The target is a RusA family crossover junction endodeoxyribonuclease from an unclassified Brevibacillus, possibly a single domain of it.

Target sequence: MTKDSAAKKFLFSIDPMGAVRTTRRQQYVDERAIRYRDYKLIIAHSALDQMRGTAKLTTALALKIVFIMPIPASWSKKKRWDALDKPHTSTPDLDNLIKGCTDALNKVVWLDDKQIVSVEATKVYGFEPRIELYVTELRGQTG

Starting minibinder sequence: SYELNAQSNKREAVVLDYFLKNSDPEDEVFDEIREKIEDAIELAEYQLEMAEEEEETEETIKAKKQLRKVIKEFKKLLKEYEEKKAAQ

The two are predicted to dock like this:
């Protein structure tokens, strides 16, 4: 029998953003590309701080990610309360959210994204937009 | 926009400084800090070149001043990287 380690928890207090793909030229001028670059910097900085000097992870990894999406301020008070914790079924796509998050953490929390062997991800509404990330090392699967 | 670029560049300087001070020079990922600093310089110099080609306004004058400042900061970080690497 193998024994997984306890999950390491990361919290990023930021509106979750989907990965943005642009040409090299657009990276310098496209406002979405600039915001995405800044988004990744914020996450990487916070993640390095939350590592508290521990070594980057080298094992196979299982991720659980909860994206807490902002509830539109334009919605009525009732509609906003009804949306709390409900599935978020609008843009950005969940796969783009996962890519944006893992791109930011590559070589910050772990050495290489290829270590990620499973991902469980959920996208819901909430009043406090954030990313909750749980990283579990699968030590019995790697030597 | 020039203001978005300025915000992003300032944050990148802060983040690169943090990584430089909080990473072990013997760590295999430490060498990537050099590349990130060089990429930041290239991006900021490109932004400066574009701003220099535009008609002078209060906005472009401010943008060029901010870009020159952050480029100096990135070059200082590159020197600090080289000093840490040499002392390894």
């Amino acid at each position: 029998m193998t024994k997984d380690s306890a999950a390491k928890k990361f919290l990023f207090s930021i509106d979750p953003m989907g990965a943005v793909r642009t040409t090299r030229r657009q990276q310098y001028v496209d406002e979405r590309a600039i915001r995405y670059r800044d988004y990744k910097l914020i996450i990487a900085h916070s993640a390095l701080d939350q590592m508290r000097g521990t070594a980057k992870l080298t094992t196979a990894l299982a991720l659980k990610i909860v994206f807490i999406m902002p509830i539109p301020a334009s919605w009525s008070k009732k509609k906003r309360w009804d949306a709390l914790d409900k599935p978020h079924t609008s843009t950005p796509d969940l796969d783009n959210l996962i890519k944006g998050c893992t791109d930011a953490l590559n070589k910050v929390v772990w050495l290489d994204d290829k270590q990620i062997v499973s991902v469980e991800a959920t996208k819901v509404y909430g009043f406090e937009p954030r990313i909750e990330l749980y990283v579990t090392e699968l030590r019995g699967q790697t030597g | 926009s020039y203001e978005l670029n300025a915000q992003s560049n300032k944050r990148e300087a802060v983040v690169l400084d943090y990584f430089l001070k909080n990473s072990d020079p013997e760590d295999e990922v430490f060498d990537e800090i050099r590349e990130k600093i060089e990429d930041a310089i290239e991006l900021a110099e490109y932004q400066l070149e574009m701003a220099e080609e535009e008609e002078e306004t209060e906005e472009t004058i401010k943008a060029k001043k901010q870009l020159r400042k952050v480029i100096k900061e990135f070059k200082k970080l590159l020197k600090e990287y080289e000093e840490k690497k040499a002392a390894q």

All structures and changes in binding described here are computational predictions, not laboratory measurements.

## Trial 1: E32K

Binder E32, in helix 2, lies against target K107 and forms a salt bridge with it. Its substitution by lysine is strongly disfavored by the calculation, and the starting design remains the running best. The variant cannot be placed reliably, probably because an attractive pair has become two positive charges.

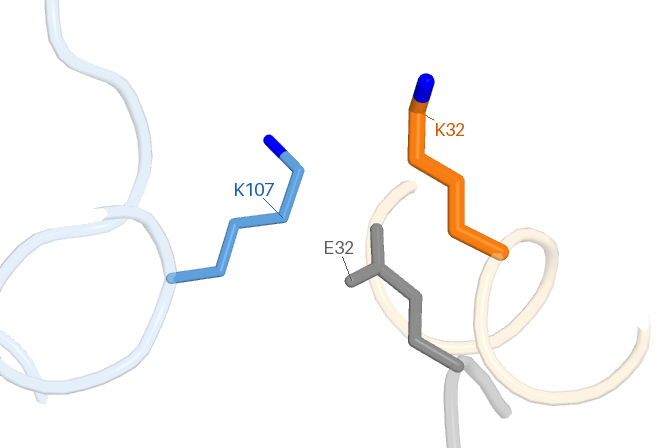
E32K near target K107, with the old side chain in gray, the new one in orange and target residues in blue. Here and below, any dashes link polar atoms that lie close in one sampled model; some don't hold up in repeat predictions, and the text doesn't count them.

## Trial 2: S8Q

S8Q lengthens a serine in binder helix 1 that hydrogen-bonds to target R37. The calculation strongly disfavors it, finding no dependable binding arrangement. Glutamine can also form hydrogen bonds, so its greater size may be the difficulty.

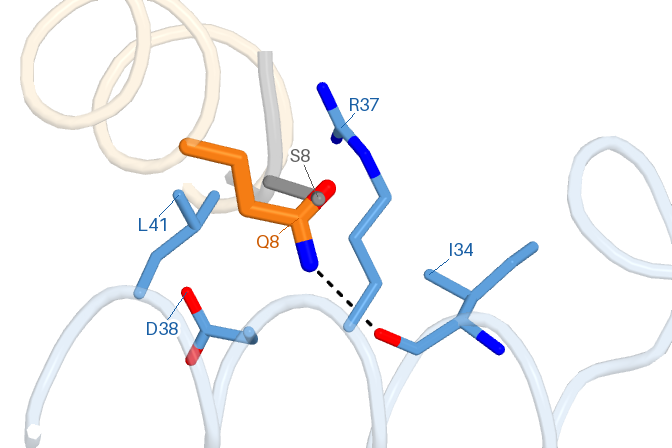
S8Q with target I34, R37, D38 and L41.

## Trial 3: E28Y

Binder E28, a loop residue resting against target L111, becomes tyrosine. The substitution is strongly disfavored and leaves the binder's position uncertain. The original contact does not explain why, although added bulk or lost charge could contribute.

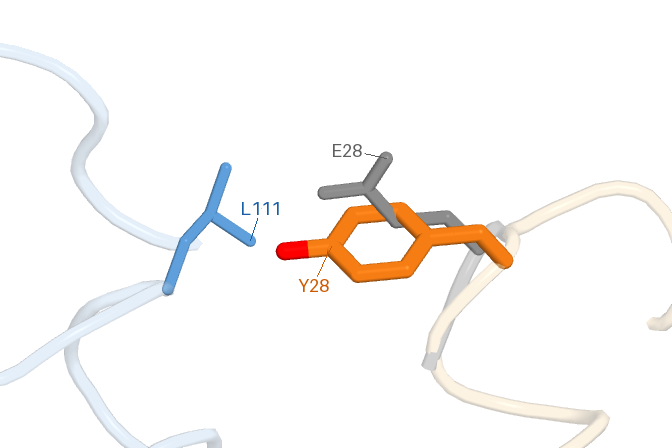
E28Y near target L111, with the variant superposed on the earlier pose.

## Trial 4: R11H

In binder helix 1, R11 lies across target D38, L41 and I42 and makes a salt bridge with D38. Histidine here is heavily disfavored by the calculation, and no convincing complex emerges. Being shorter and mostly uncharged, it probably replaces neither the arginine's reach nor its ion pair.

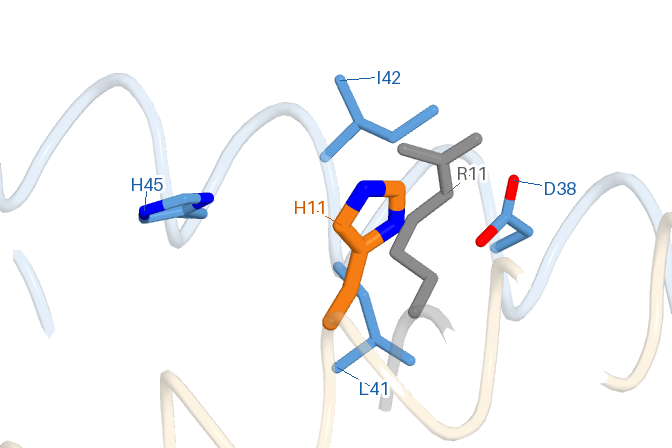
R11H with target D38, L41, I42 and H45.

## Trial 5: K36E

K36E reverses the charge of a residue in binder helix 2 that has no persistent target contact. The calculation favors it, and the variant becomes the running best. E36 forms a salt bridge with target K107, suggesting that this lysine accommodates a second acidic partner.

The binder also shifts. Its S8 now hydrogen-bonds to target D38 instead of R37, and its R11 and V14 meet target H45. Packing is lost between binder L4 and target E31, and between binder R11 and target D38.

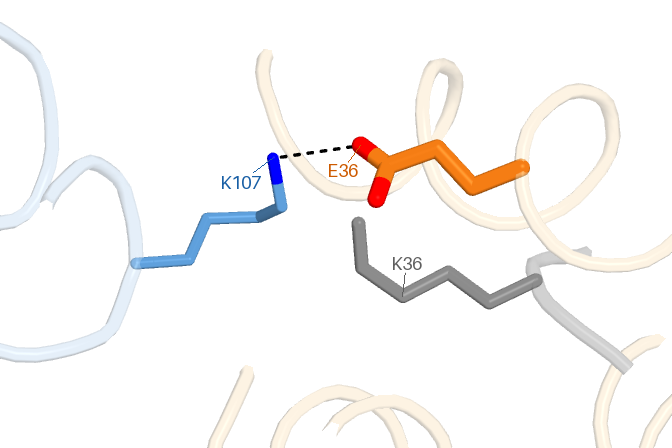
K36E near target K107.

## Trial 6: E35Q

Binder E35, in helix 2, only grazes target R24. Changing it to glutamine leaves the prediction about the same, and the substitution is not kept. Q35 has no lasting contact, and the salt bridge from binder D39 to target R24 disappears, so neither interaction seems decisive here.

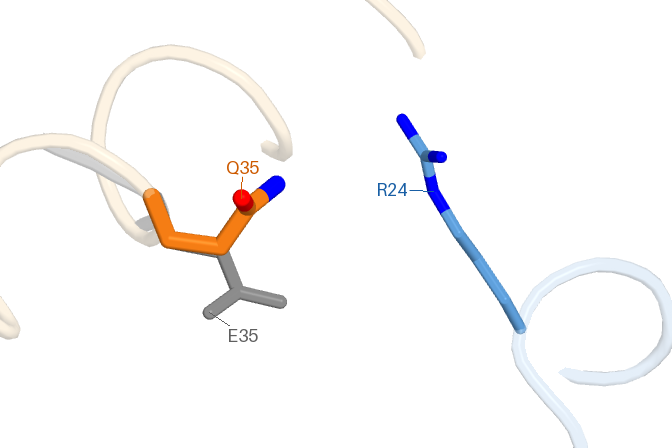
E35Q near target R24.

## Trial 7: E32K

E32K is now tested alongside binder E36, with E32 still paired to target K107. It is strongly disfavored by the calculation. K32 lies against that lysine without a salt bridge, and the binder moves: its L4 gains target I34, but its R11, V15 and N22 lose contacts with target H45, A44 and K56, respectively. E36 apparently cannot compensate for the reversed charge.

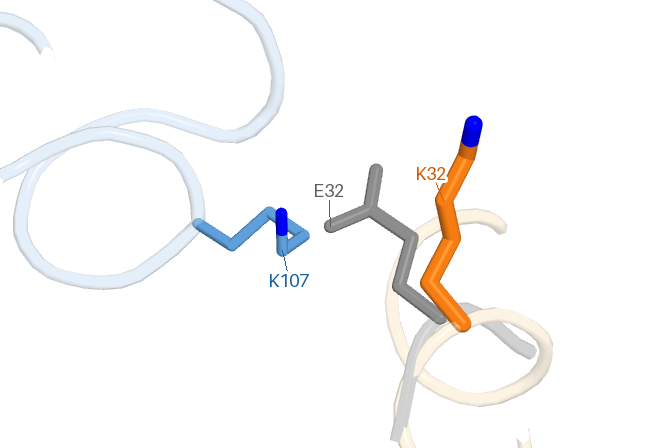
E32K near target K107, with the old binder superposed on the new pose.

## Trial 8: E38R

E38R places arginine in binder helix 2, where the glutamate merely brushes target R24. The calculation is essentially indifferent, and the running best stands. The arginine finds no stable partner, which suggests that a position this peripheral tolerates either charge.

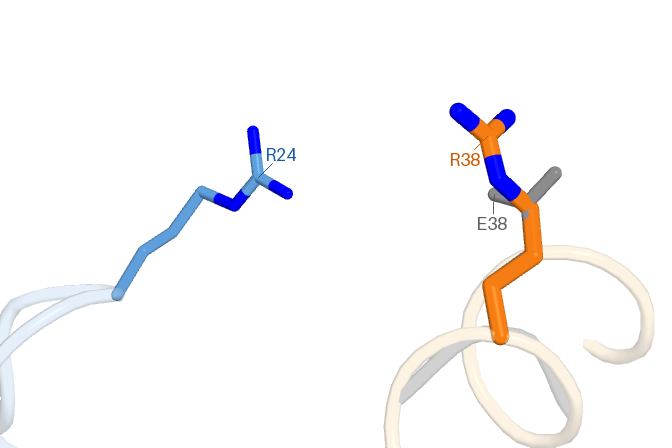
E38R near target R24.

## Trial 9: Y2F and S23Y

Binder Y2, in helix 1, has no regular target contact, while S23, in the loop, only skims target K56 and K107. Together, Y2F and S23Y are favored by the calculation, and both are carried forward.

F2 remains uninvolved, but Y23 packs against target K56, K107 and L111 and hydrogen-bonds to the K107 backbone. Binder N9 gains a hydrogen bond to target R37, while binder D27 and V29 lose target L111, and V29 also loses target D112. A ring lying against lysine and leucine carbons is a plausible source of the gain, though neither substitution is tested alone.

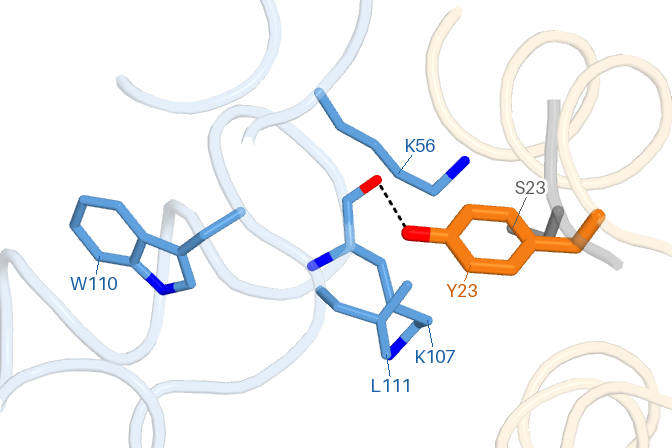
S23Y with target K56, K107, W110 and L111.

## Trial 10: S8E and E35T

S8E alters the binder serine now hydrogen-bonded to target D38, and E35T alters a residue with no consistent contact. The calculation strongly disfavors the pair and yields no trustworthy placement. A longer, acidic side chain beside target D38 is the likelier cause, since binder position 35 tolerated glutamine, but threonine could also weaken helix 2.

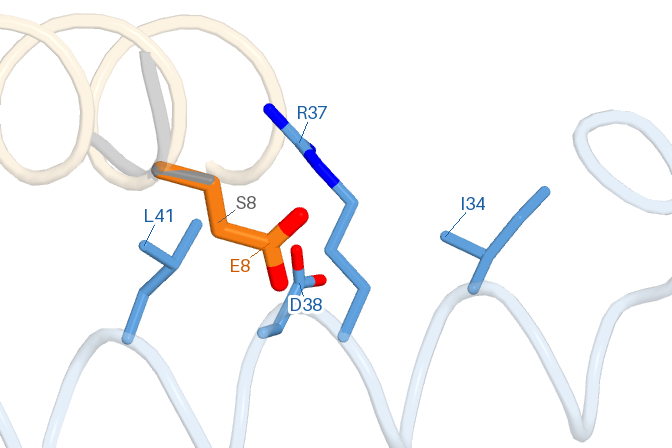
S8E with target I34, R37, D38 and L41, with the variant superposed on the earlier pose.

## Trial 11: E12H and E36Q

Binder E12, in helix 1, forms a salt bridge with target R37 and touches L41, while binder E36 pairs with target K107. Combining E12H with E36Q is heavily disfavored, and the complex becomes ill-defined. Removing a charged anchor from each helix probably accounts for this, although their shares cannot be separated.

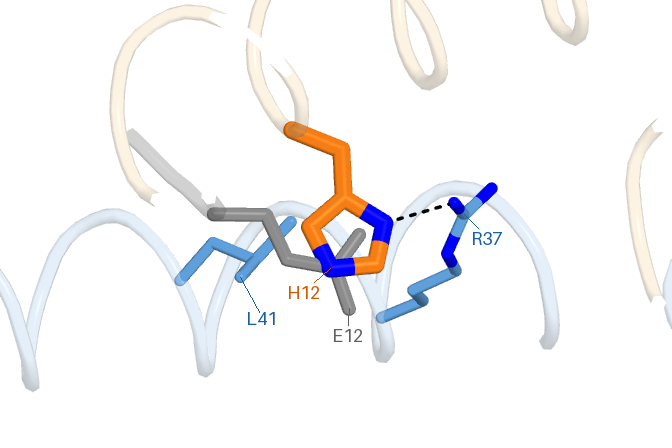
E12H with target R37 and L41.

## Trial 12: F19M

F19, in binder helix 1, sits against target K107 and V108. Methionine is favored by the calculation and enters the running best. M19 retains only the K107 contact, while binder Y18 gains packing against target V108. The slimmer, flexible side chain may let the neighboring ring settle more closely.

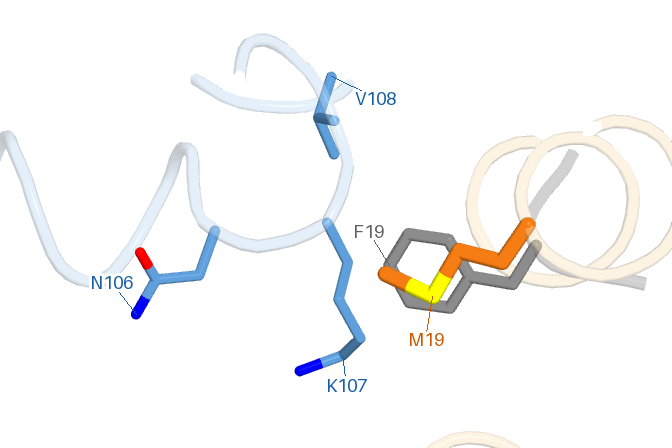
F19M with target N106, K107 and V108.

## Trial 13: S8V and Y18F

This trial removes two hydroxyls from binder helix 1. S8 hydrogen-bonds to target D38, and Y18 both packs against target L48 and V108 and hydrogen-bonds to the V108 backbone. The calculation strongly disfavors the combination.

V8 touches target D38 and F18 keeps its packing, but both hydrogen bonds are gone. Binder N9 also loses its bond to target R37, and binder R11 its contact with target L41. Nonpolar contact seems a poor replacement for at least one of these hydroxyls.

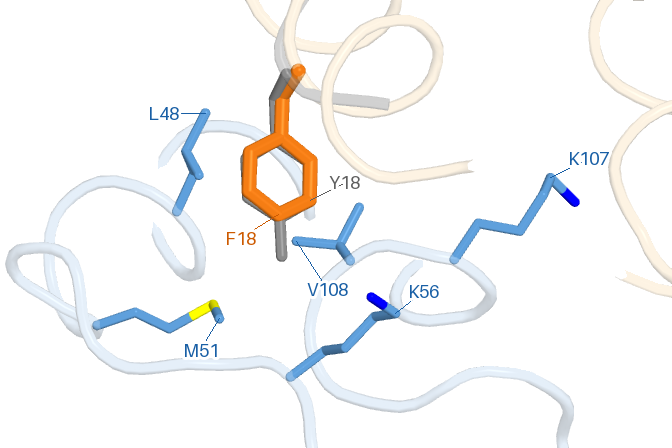
Y18F with target L48, M51, K56, K107 and V108.

## Trial 14: Y23R and E32D

Y23R replaces the binder ring lying on target K56, K107 and L111. E32D shortens the binder acid that pairs with target K107 and sits near the similarly charged D112. The variant is strongly disfavored by the calculation.

D32 keeps the salt bridge, and R23 keeps the hydrogen bond to the target K107 backbone. However, R23 loses target L111 and brings positive charge close to K56. Binder V14 and V15 lose packing, and binder Y18 loses its hydrogen bond. Repulsion is a reasonable explanation, though the shorter acid may contribute.

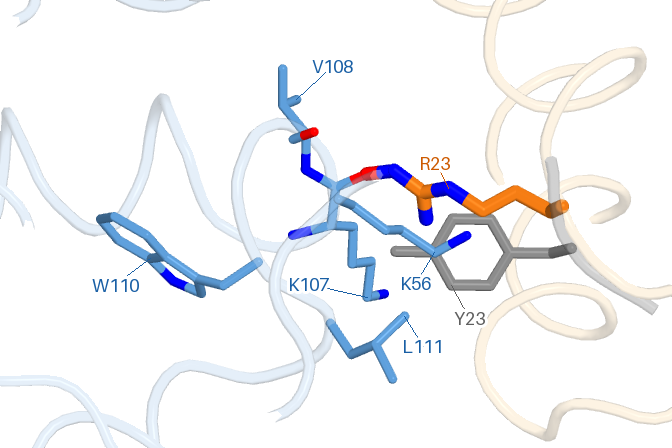
Y23R with target K56, K107, V108, W110 and L111.

## Trial 15: L4I and V29Q

Binder L4, in helix 1, scarcely reaches target D38, and V29, in helix 2, rests on target K107. The calculation favors L4I with V29Q, making this the running best. I4 now packs against target D38, while Q29 maintains the K107 contact. Closer packing at one site or a more polar neighbor for the lysine could help, but these modest changes do not settle the cause.

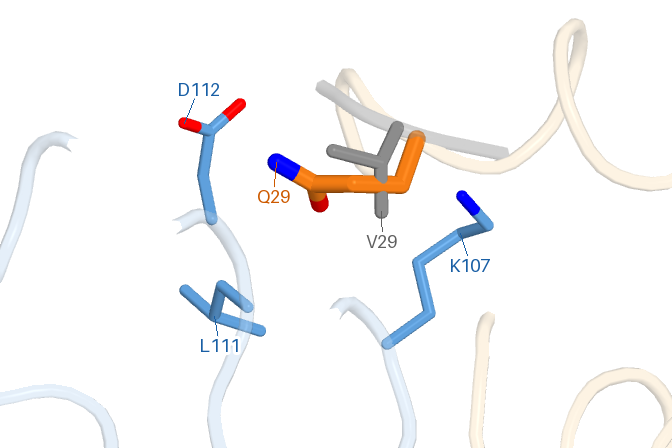
V29Q with target K107, L111 and D112.

## Trial 16: E36Q and L43M

Both substitutions fall in binder helix 2, where E36 forms a salt bridge with target K107 and L43 contacts target Y28 and R37. The pair is disfavored by the calculation and is not retained.

Q36 makes a hydrogen bond in place of the salt bridge, and M43 adds target Q27 to its contacts. Binder Y23 and Q29 gain hydrogen bonds to the target L111 backbone and D112, respectively. The lost charge may outweigh these additions, consistent with trials 5 and 11, although the methionine's effect is not isolated.

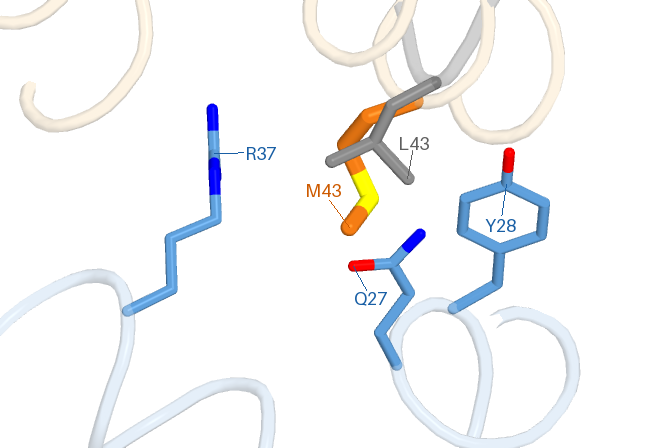
L43M with target Q27, Y28 and R37.

## The final design

The overall best design comes from trial 15 and carries Y2F, L4I, F19M, S23Y, V29Q and K36E. The calculation strongly favors it over the start and predicts its interface with confidence.

Final sequence: SFEINAQSNKREAVVLDYMLKNYDPEDEQFDEIREEIEDAIELAEYQLEMAEEEEETEETIKAKKQLRKVIKEFKKLLKEYEEKKAAQ

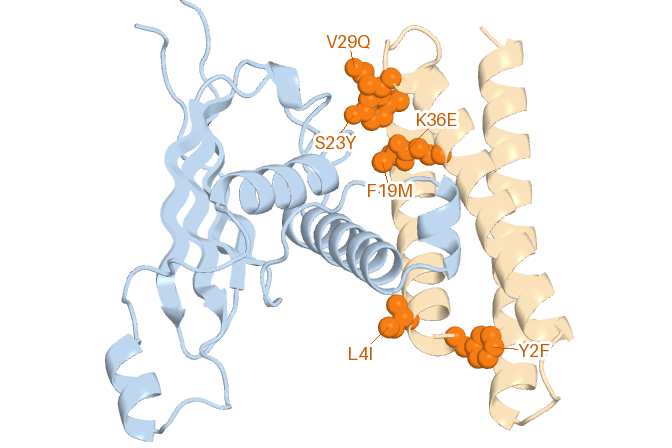
The final complex, with the target in pale blue, the binder in pale orange and side chains that differ from the start as orange spheres.

## What the target asks of a binder

Around target K107, the predictions favor acids at binder positions 32 and 36, methionine at 19 and a tyrosine at 23 that both packs and bonds to the target backbone. Along the target helix bearing R37 and D38, they favor complementary charges from binder E12 and R11 and a small hydroxyl at position 8. Binder Y18 supplies a further ring and backbone hydrogen bond at target V108, although the evidence for positions 12, 18 and 23 comes from paired substitutions.

Binder E28 pairs with target K114 in the final model and is best retained. Binder V14 and V15 cover target H45, and binder D39, E42, L43 and Y46 engage the patch around target R24 and Y28, but their individual importance is unestablished. Binder positions 35 and 38 appear more permissive.

The predictions argue against positive charge facing target K107 or K56, larger side chains at binder position 8, tyrosine at 28, and trading the central salt bridges or hydroxyl bonds for neutral or nonpolar contacts.